# A minibinder for a MarR family regulator

The surface covered by the binder was largely helical, with a short stretch of loop, and mixed aromatic and aliphatic side chains with polar and acidic ones. It belonged to a MarR family DNA-binding transcriptional regulator from Eubacteriales.

Target sequence: MQRMEKLEGMDGRYLAFGLLFAASNRLETVGDRYLEELTAKQWYLLLCLTTFFERPPTLSQLAEQMGSSRQNVKQLALKLEKKGFVALMRDESDRRALRVGPTEQLAAYQARRQERDGAFVEQLFAGVAPEELAAANRLLLALCNRLEEMER

Starting binder, 68 residues: MSEEARRRARRAVKELAREVRRAEEAGDELLAKLYYFALFLVAGRLYYSEGAKDSRDVRRGVERVLEE

Modelled complex:
């Protein structure tokens, strides 16, 4: 019996639960190698930073956008600062708050890497039918919404 | 980036912009953010191929499309 046929007899919810962790871990491992100078988590931080914020956000604002803890985001940002991709700054109105700003080195890096990094996403989903992708997106969105409800 | 790929990206940018607007009108903040993230990535690939220098150039283009 093929591995897929053996798994058909399992409760689909428990299978999906396990696959979320497995796929996420595999994406991180493969992504880390593909990105070369960045880990997948560092890459995601930088994408959120440059996508959602016209002005440097606080660590808390960035963490909320990423769906991660402030402490995790701070650790990622410190490593990125050592690489020269971000600068951590005290907030002018609240000295306990740190803001994260992109650097000109990051701008140059992203421009140089844009095609290769974008191709990773396209390659990851190569051969996936549009209806499968739409169904997966609906499921993942529903799970994100449910998890938010469970936090209340 | 080929001319065919640019044409596909231009269509995707317009479609994603419509989805962002639709999600915002529906008050679906999470969905709007997810579509905006996708829009920015696709637009970035297109606009960098057309001479954009950084994410600020990409953002200006995205904002223009969202106003349409």
């Amino acid at each position: 019996m093929q591995r897929m046929e053996k798994l058909e007899g399992m409760d689909g919810r428990y299978l999906a639960f396990g696959l979320l962790f497995a796929a996420s871990n595999r994406l991180e491992t493969v992504g880390d190698r593909y990105l070369e100078e960045l880990t997948a988590k560092q890459w995601y931080l930088l994408l959120c930073l440059t996508t959602f914020f016209e002005r440097p956000p606080t660590l808390s604002q960035l963490a909320e956008q990423m769906g991660s803890s402030r402490q995790n985001v701070k650790q990622l940002a410190l490593k990125l600062e050592k690489k020269g991709f971000v600068a951590l700054m005290r907030d002018e109105s609240d000295r306990r708050a740190l803001r994260v700003g992109p650097t000109e080195q990051l701008a140059a890096y992203q421009a140089r890497r844009q095609e290769r990094d974008g191709a990773f996403v396209e390659q990851l989903f190569a051969g996936v039918a549009p209806e499968e992708l739409a169904a997966a997106n609906r499921l993942l969105l529903a799970l994100c919404n449910r998890l938010e409800e469970m936090e209340r | 980036m080929s001319e065919e790929a640019r044409r596909r990206a231009r269509r995707a940018v317009k479609e994603l912009a419509r989805e962002v607007r639709r999600a915002e009108e529906a008050g679906d903040e999470l969905l709007a953010k997810l579509y905006y993230f996708a829009l920015f990535l696709v637009a970035g690939r297109l606009y960098y191929s057309e001479g954009a220098k950084d994410s600020r150039d990409v953002r200006r283009g995205v904002e223009r499309v969202l106003e349409e």

The structures and binding effects described here were computed, not measured, and only experiments could confirm them. Each round mutated the parent sequence, meaning the best binder so far, and compared the variant with it.

## Round 1: K33I and R56F

Binder K33, in helix 2, grazed target F52 and Q65, while R56, in helix 3, formed a salt bridge with target E104. Replacing them with isoleucine and phenylalanine gave a large predicted loss. The variant could not be placed reliably on the target. Two positive charges had become hydrophobic groups, and the missing salt bridge was a plausible cause, but the effects could not be separated.

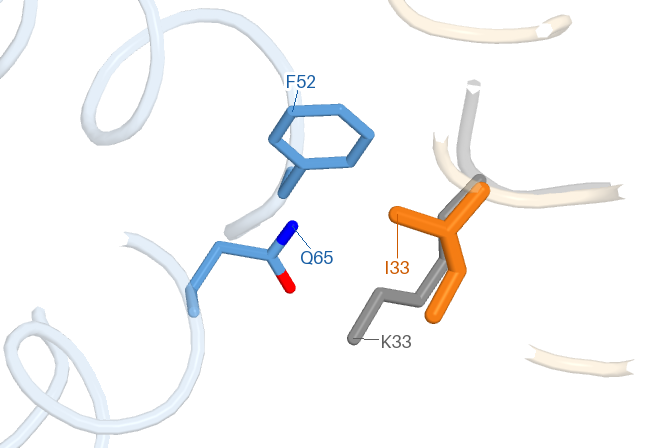
K33I beside target F52 and Q65, with the old side chain in gray, the new one in orange and target residues in blue. In every panel, a dashed line is a polar contact in that particular model; the text goes by what most predictions agree on, which may be fewer bonds.

## Round 2: E63K

E63, in binder helix 3, lay close to another negative charge, target E54. Reversing its charge left computed binding about the same. The lysine only brushed E54, and binder R45 gained a hydrogen bond to the backbone of target E115. The acidic pair probably cost little, perhaps because water screened it. The parent sequence was kept.

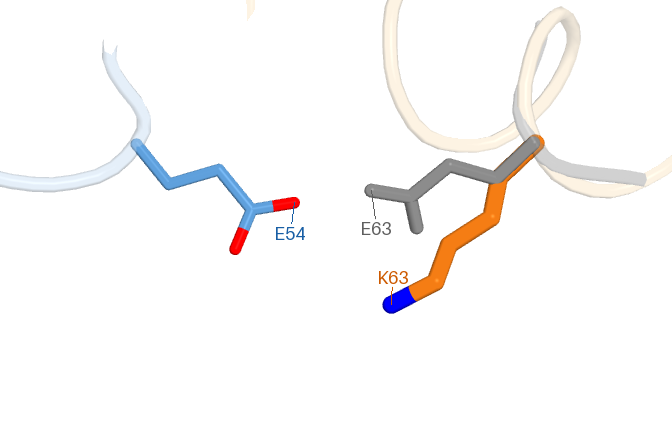
E63K near target E54.

## Round 3: F40L

The ring of F40, in binder helix 2, rested against target T51. With leucine there, the binder was predicted to bind far worse, and its position became uncertain. Leucine is hydrophobic too, so the site seemed to need something more specific, possibly the broad, flat face of phenylalanine.

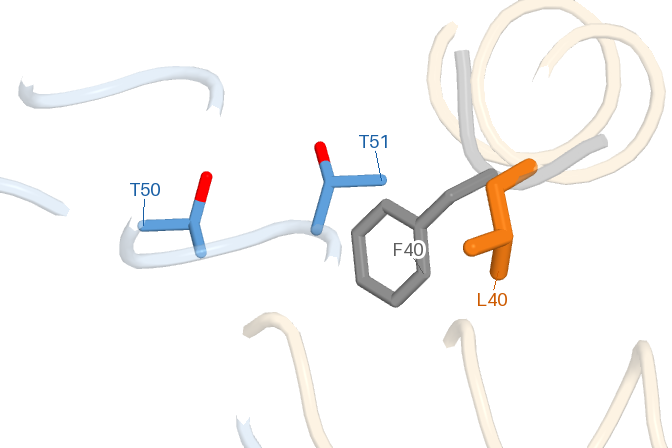
F40L beside target T50 and T51.

## Round 4: R45K

Binder R45, in helix 2, lay across target G118 and made a salt bridge with E122. Computed binding went down when it became lysine. The salt bridge survived, but the contact with G118 did not. Glycine leaves a helix surface exposed, and arginine's longer side chain and planar tip may have covered it better.

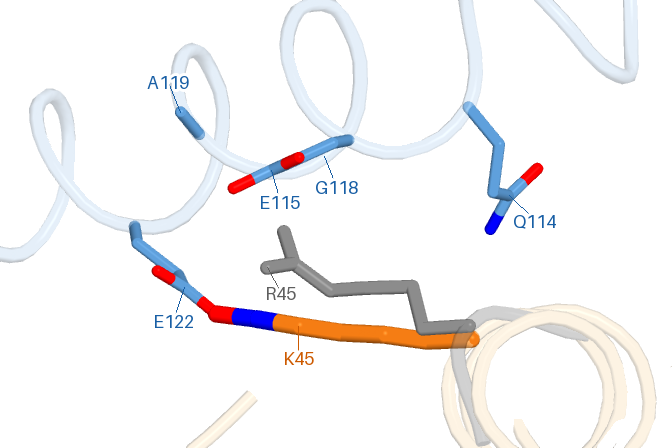
R45K with target Q114, E115, G118, A119 and E122.

## Round 5: R59K

From binder helix 3, R59 hydrogen-bonded to the backbone of target T50, T51 and F53 and leaned against E54. Lysine in its place produced a large predicted loss, with no dependable model of the complex. Since the charge was preserved, geometry was the likely issue. Arginine's guanidinium group spreads its donors over a plane and can reach several carbonyls at once, which is difficult for a single amino group.

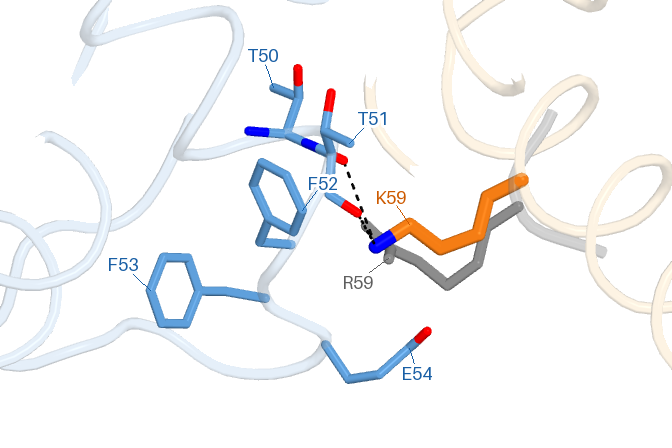
R59K beside the target stretch from T50 to E54.

## Round 6: R56E

This mutation put an acid in place of binder R56, the salt-bridge partner of target E104. It was expected to reduce affinity sharply, and no clear binding arrangement emerged. An attraction had presumably become a repulsion. The result agreed with round 1, where the positive charge was also removed.

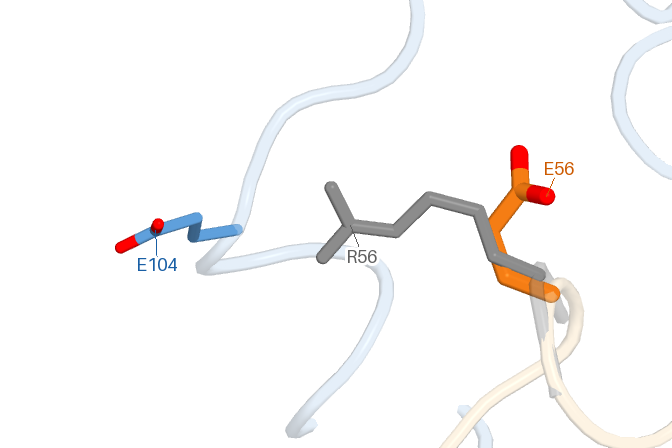
R56E near target E104.

## Round 7: F40Y and K53R

F40Y added a hydroxyl to the binder ring that contacted target T51. K53R changed a binder loop residue that only skimmed target A107 and A111. The pair scored far below the parent sequence in the predictions, and its contacts could not be trusted. Given round 3, a close fit at position 40 with no room for the hydroxyl was plausible, although K53R might have contributed.

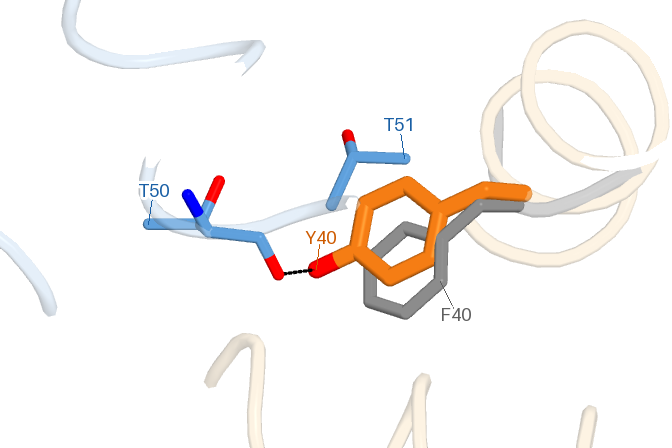
F40Y beside target T50 and T51.

## Round 8: L31V and R59E

Binder L31, in helix 2, sat against target L141, and R59 held the backbone around target T51. With valine and glutamate in these places, computed binding fell steeply and the docking was unresolved. Glutamate cannot donate arginine's hydrogen bonds and would face the acidic target E54. That might have been enough, leaving the cost of the shorter valine unknown.

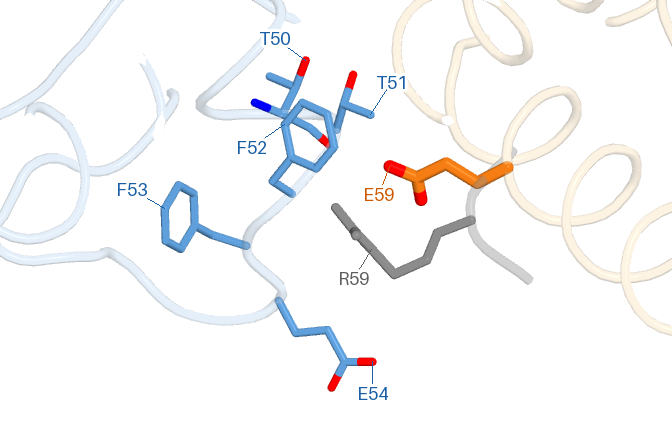
R59E with target T50, T51, F52, F53 and E54.

## Round 9: F37A and Y48R

Both mutations replaced aromatic residues in binder helix 2. F37 nestled among target Y44, L47 and F52, while Y48 covered target A111 and Q114. A large predicted loss followed, without a credible placement of the binder. Alanine probably left a hydrophobic patch unfilled, and arginine may have been a poor substitute for a rigid ring, but neither was tested alone.

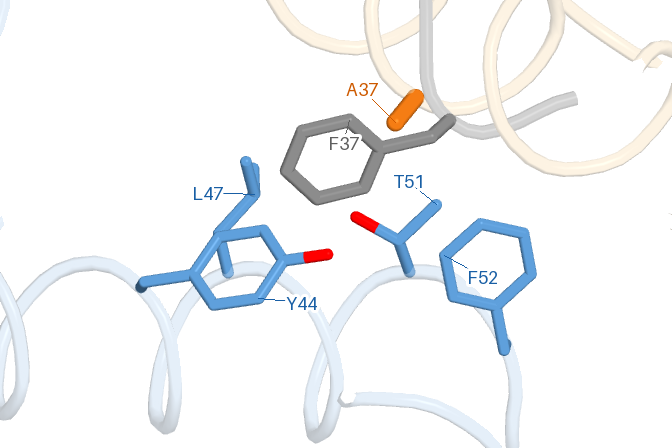
F37A with target Y44, L47, T51 and F52.

## Round 10: L30Q and R59P

L30, in binder helix 2, contacted target C144, and R59 supplied hydrogen bonds to the target backbone. The glutamine and proline variant was predicted to bind much worse, and how it would sit was unclear. Proline offers no hydrogen-bond donor and tends to disrupt helices. Because even lysine had done badly at position 59, the result said little about L30Q.

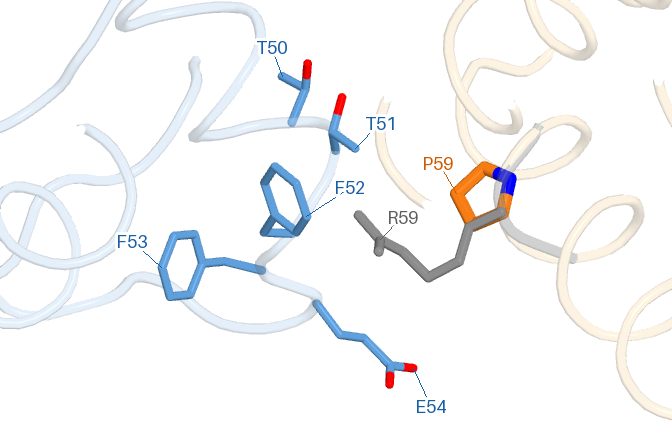
R59P, with the variant laid onto the parent's pose, beside target T50 to E54.

## Round 11: R45Y

Tyrosine replaced binder R45, which had covered target G118 and paired with E122. Predicted binding dropped, and the model gave no reliable view of the new contacts. A ring could in principle lie over glycine, but it could not form the salt bridge. Together with R45K, this suggested that both the shape and the charge of arginine mattered.

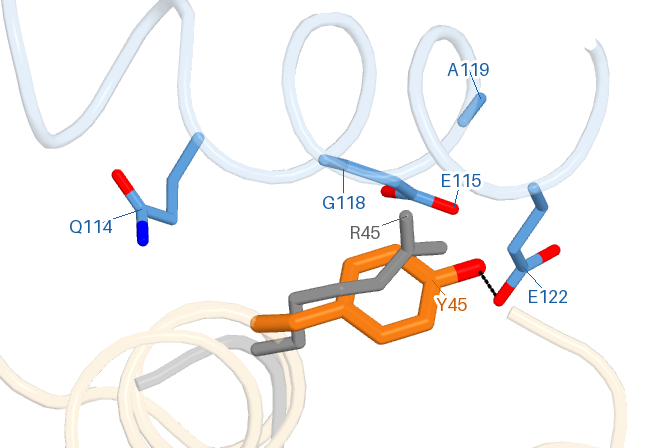
R45Y with target Q114, E115, G118, A119 and E122.

## Round 12: G44Q and R59Y

Binder G44, in helix 2, made marginal contact with target Q114, while R59 engaged the target segment from T50 to E54. Introducing glutamine and tyrosine was expected to reduce affinity greatly. The complex had no well-defined arrangement. Tyrosine's lone hydroxyl was unlikely to reproduce arginine's hydrogen bonds, and any crowding by the glutamine could not be judged separately.

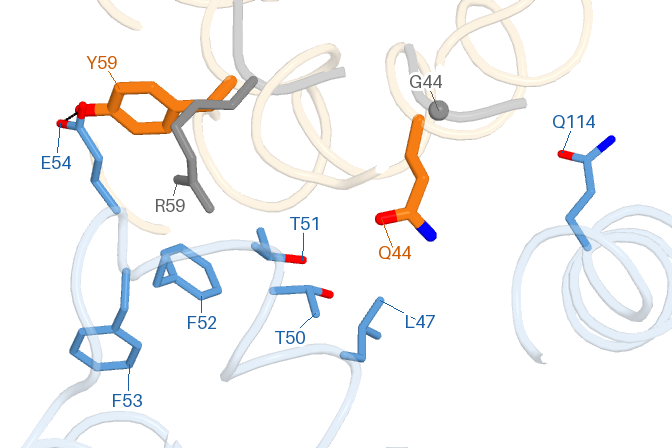
R59Y and G44Q with target L47, T50 to E54, and Q114.

## Round 13: L30T and K33T

Two threonines entered binder helix 2, replacing L30, which touched target C144, and K33, which lightly met target F52 and Q65. Computed binding went far down, and the binder's location was left in doubt. Threonine is short and branches near the backbone, so it may have both lost reach and weakened the helix. Either position could have been responsible.

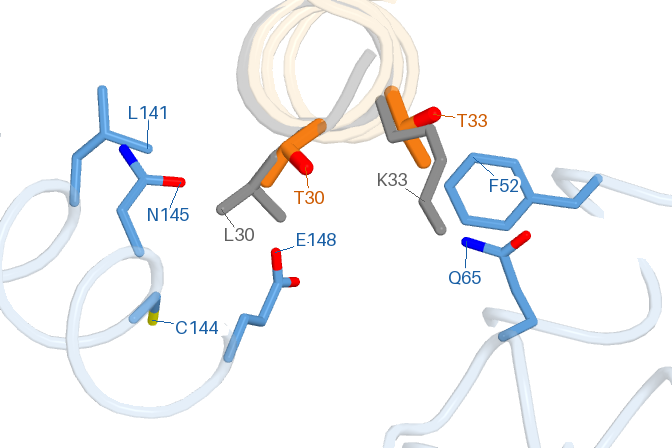
L30T and K33T, with the variant laid onto the parent's pose, near target F52, Q65, L141, C144, N145 and E148.

## Round 14: Y36S

Binder Y36, in helix 2, lay against target T51 and F52. Shrinking it to serine brought a predicted loss and an unreliable model of the complex. Serine kept a hydroxyl but had neither the reach nor the ring surface of tyrosine, and probably left those target residues less covered.

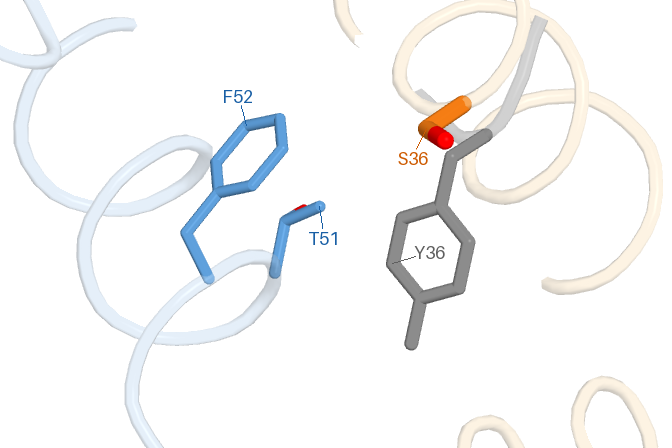
Y36S beside target T51 and F52.

## Round 15: D54N

D54, in the binder loop between helices 2 and 3, had only a glancing contact with target A107. Asparagine there was expected to enhance affinity, and the variant became the parent sequence. The contact with A107 remained just as faint, so it did not explain the gain. Removing a negative charge near a fairly acidic target surface may have helped, as might a change in the loop's preferred shape.

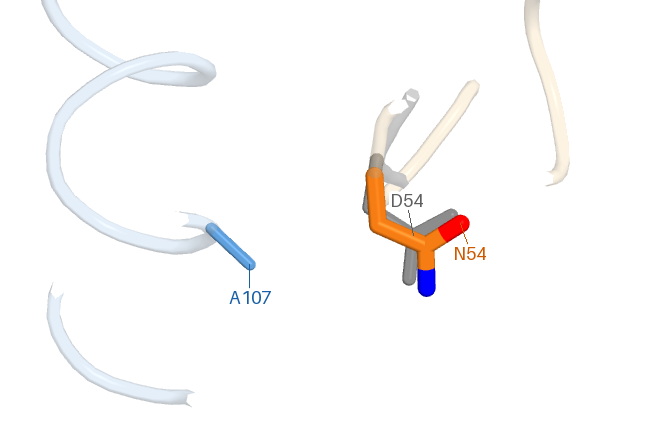
D54N near target A107.

## Round 16: Y36F and E63Q

Y36F removed the hydroxyl from the binder ring lying on target T51 and F52, and E63Q neutralized the acid near target E54. In the predictions, this variant scored below the parent sequence. F36 kept the same neighbors, Q63 made no lasting target contact, and binder L30 lost a contact it had with target L141. Since E63K had changed little, the missing hydroxyl was a reasonable suspect, though it was not isolated.

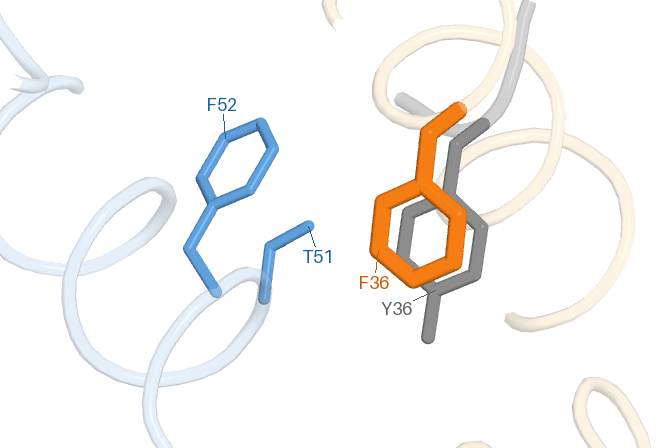
Y36F beside target T51 and F52.

## Round 17: Y36F and F40Q

Y36F was now paired with glutamine at binder position 40. In the parent sequence, Y36 touched target T51 and F52, and F40 touched T50 and T51. The predicted loss was large, and no trustworthy complex was obtained. Y36F had accompanied a smaller loss in round 16, so trading the F40 ring for a flexible polar group probably added to the damage.

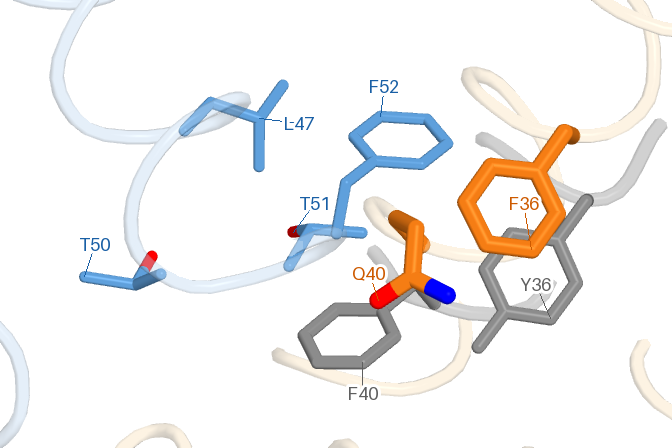
Y36F and F40Q with target L47, T50, T51 and F52.

## Round 18: L41Q

Binder L41, in helix 2, made a hydrophobic contact with target L47. With glutamine there, the binder was predicted to bind better, and L41Q joined D54N in the parent sequence. Q41 gave up the L47 contact and formed a hydrogen bond to target T51. The amide apparently gained more by satisfying a polar group within a hydrophobic patch than it lost in packing.

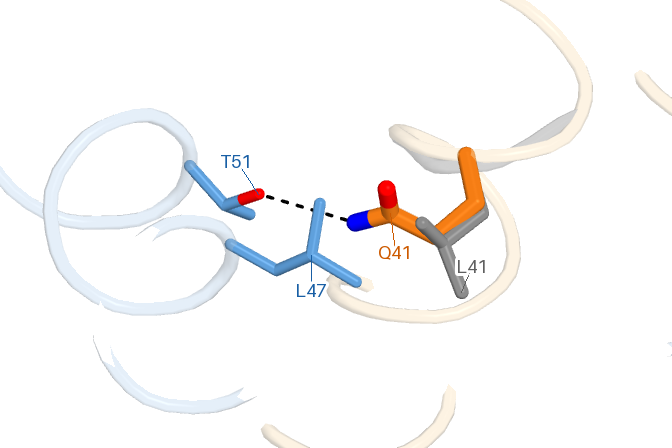
L41Q with target L47 and T51.

## Round 19: L34H and G44A

In binder helix 2, L34 just reached target L141, and G44 just reached target Q114. Histidine and alanine together gave a predicted gain, and both were kept. H34 settled against L141, while A44 still had little contact with Q114. The histidine ring may have improved packing, and alanine may have steadied the helix, which it favors more than glycine does. The credit could not be divided.

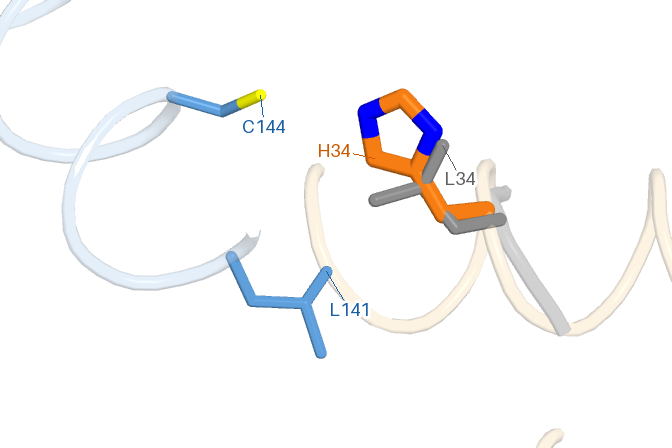
L34H near target L141 and C144.

## What the predictions favored

The best design carried L34H, L41Q, G44A and D54N. Its computed binding was far better than that of the starting binder, and its interface was predicted with confidence.

Final sequence: MSEEARRRARRAVKELAREVRRAEEAGDELLAKHYYFALFQVAARLYYSEGAKNSRDVRRGVERVLEE

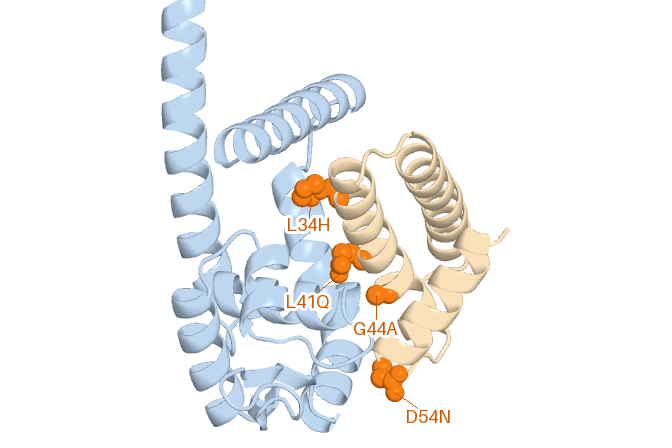
The final complex, with the target in pale blue, the binder in pale orange and side chains that differ from the start as orange spheres.

Around target Y44, L47 and T50 to F52, the predictions favored an aromatic cluster of binder Y36, F37 and F40, with Q41 hydrogen-bonding to T51. They also favored arginine at two binder positions: 59, for the target backbone at T50, T51 and F53, and 45, for G118 and E122. R56 appeared worth keeping, although its salt bridge to target E104 was not among the final contacts.

Further out, binder L30, L31 and H34 covered target L141, C144 and N145. Binder Y48 lay over target A111 and Q114, and K33 touched target F52 and hydrogen-bonded to the backbone of Q65. These positions were changed only in pairs, as was the small residue at 44, so their individual needs were less certain. Binder position 54 did better with a neutral amide than with an acid, while reversing the charge at 63 made little difference.

The changes to avoid, on these predictions, were an acid at binder position 56, the loss of a ring at 36 or 40, and any of the tested replacements for R45 or R59, even lysine.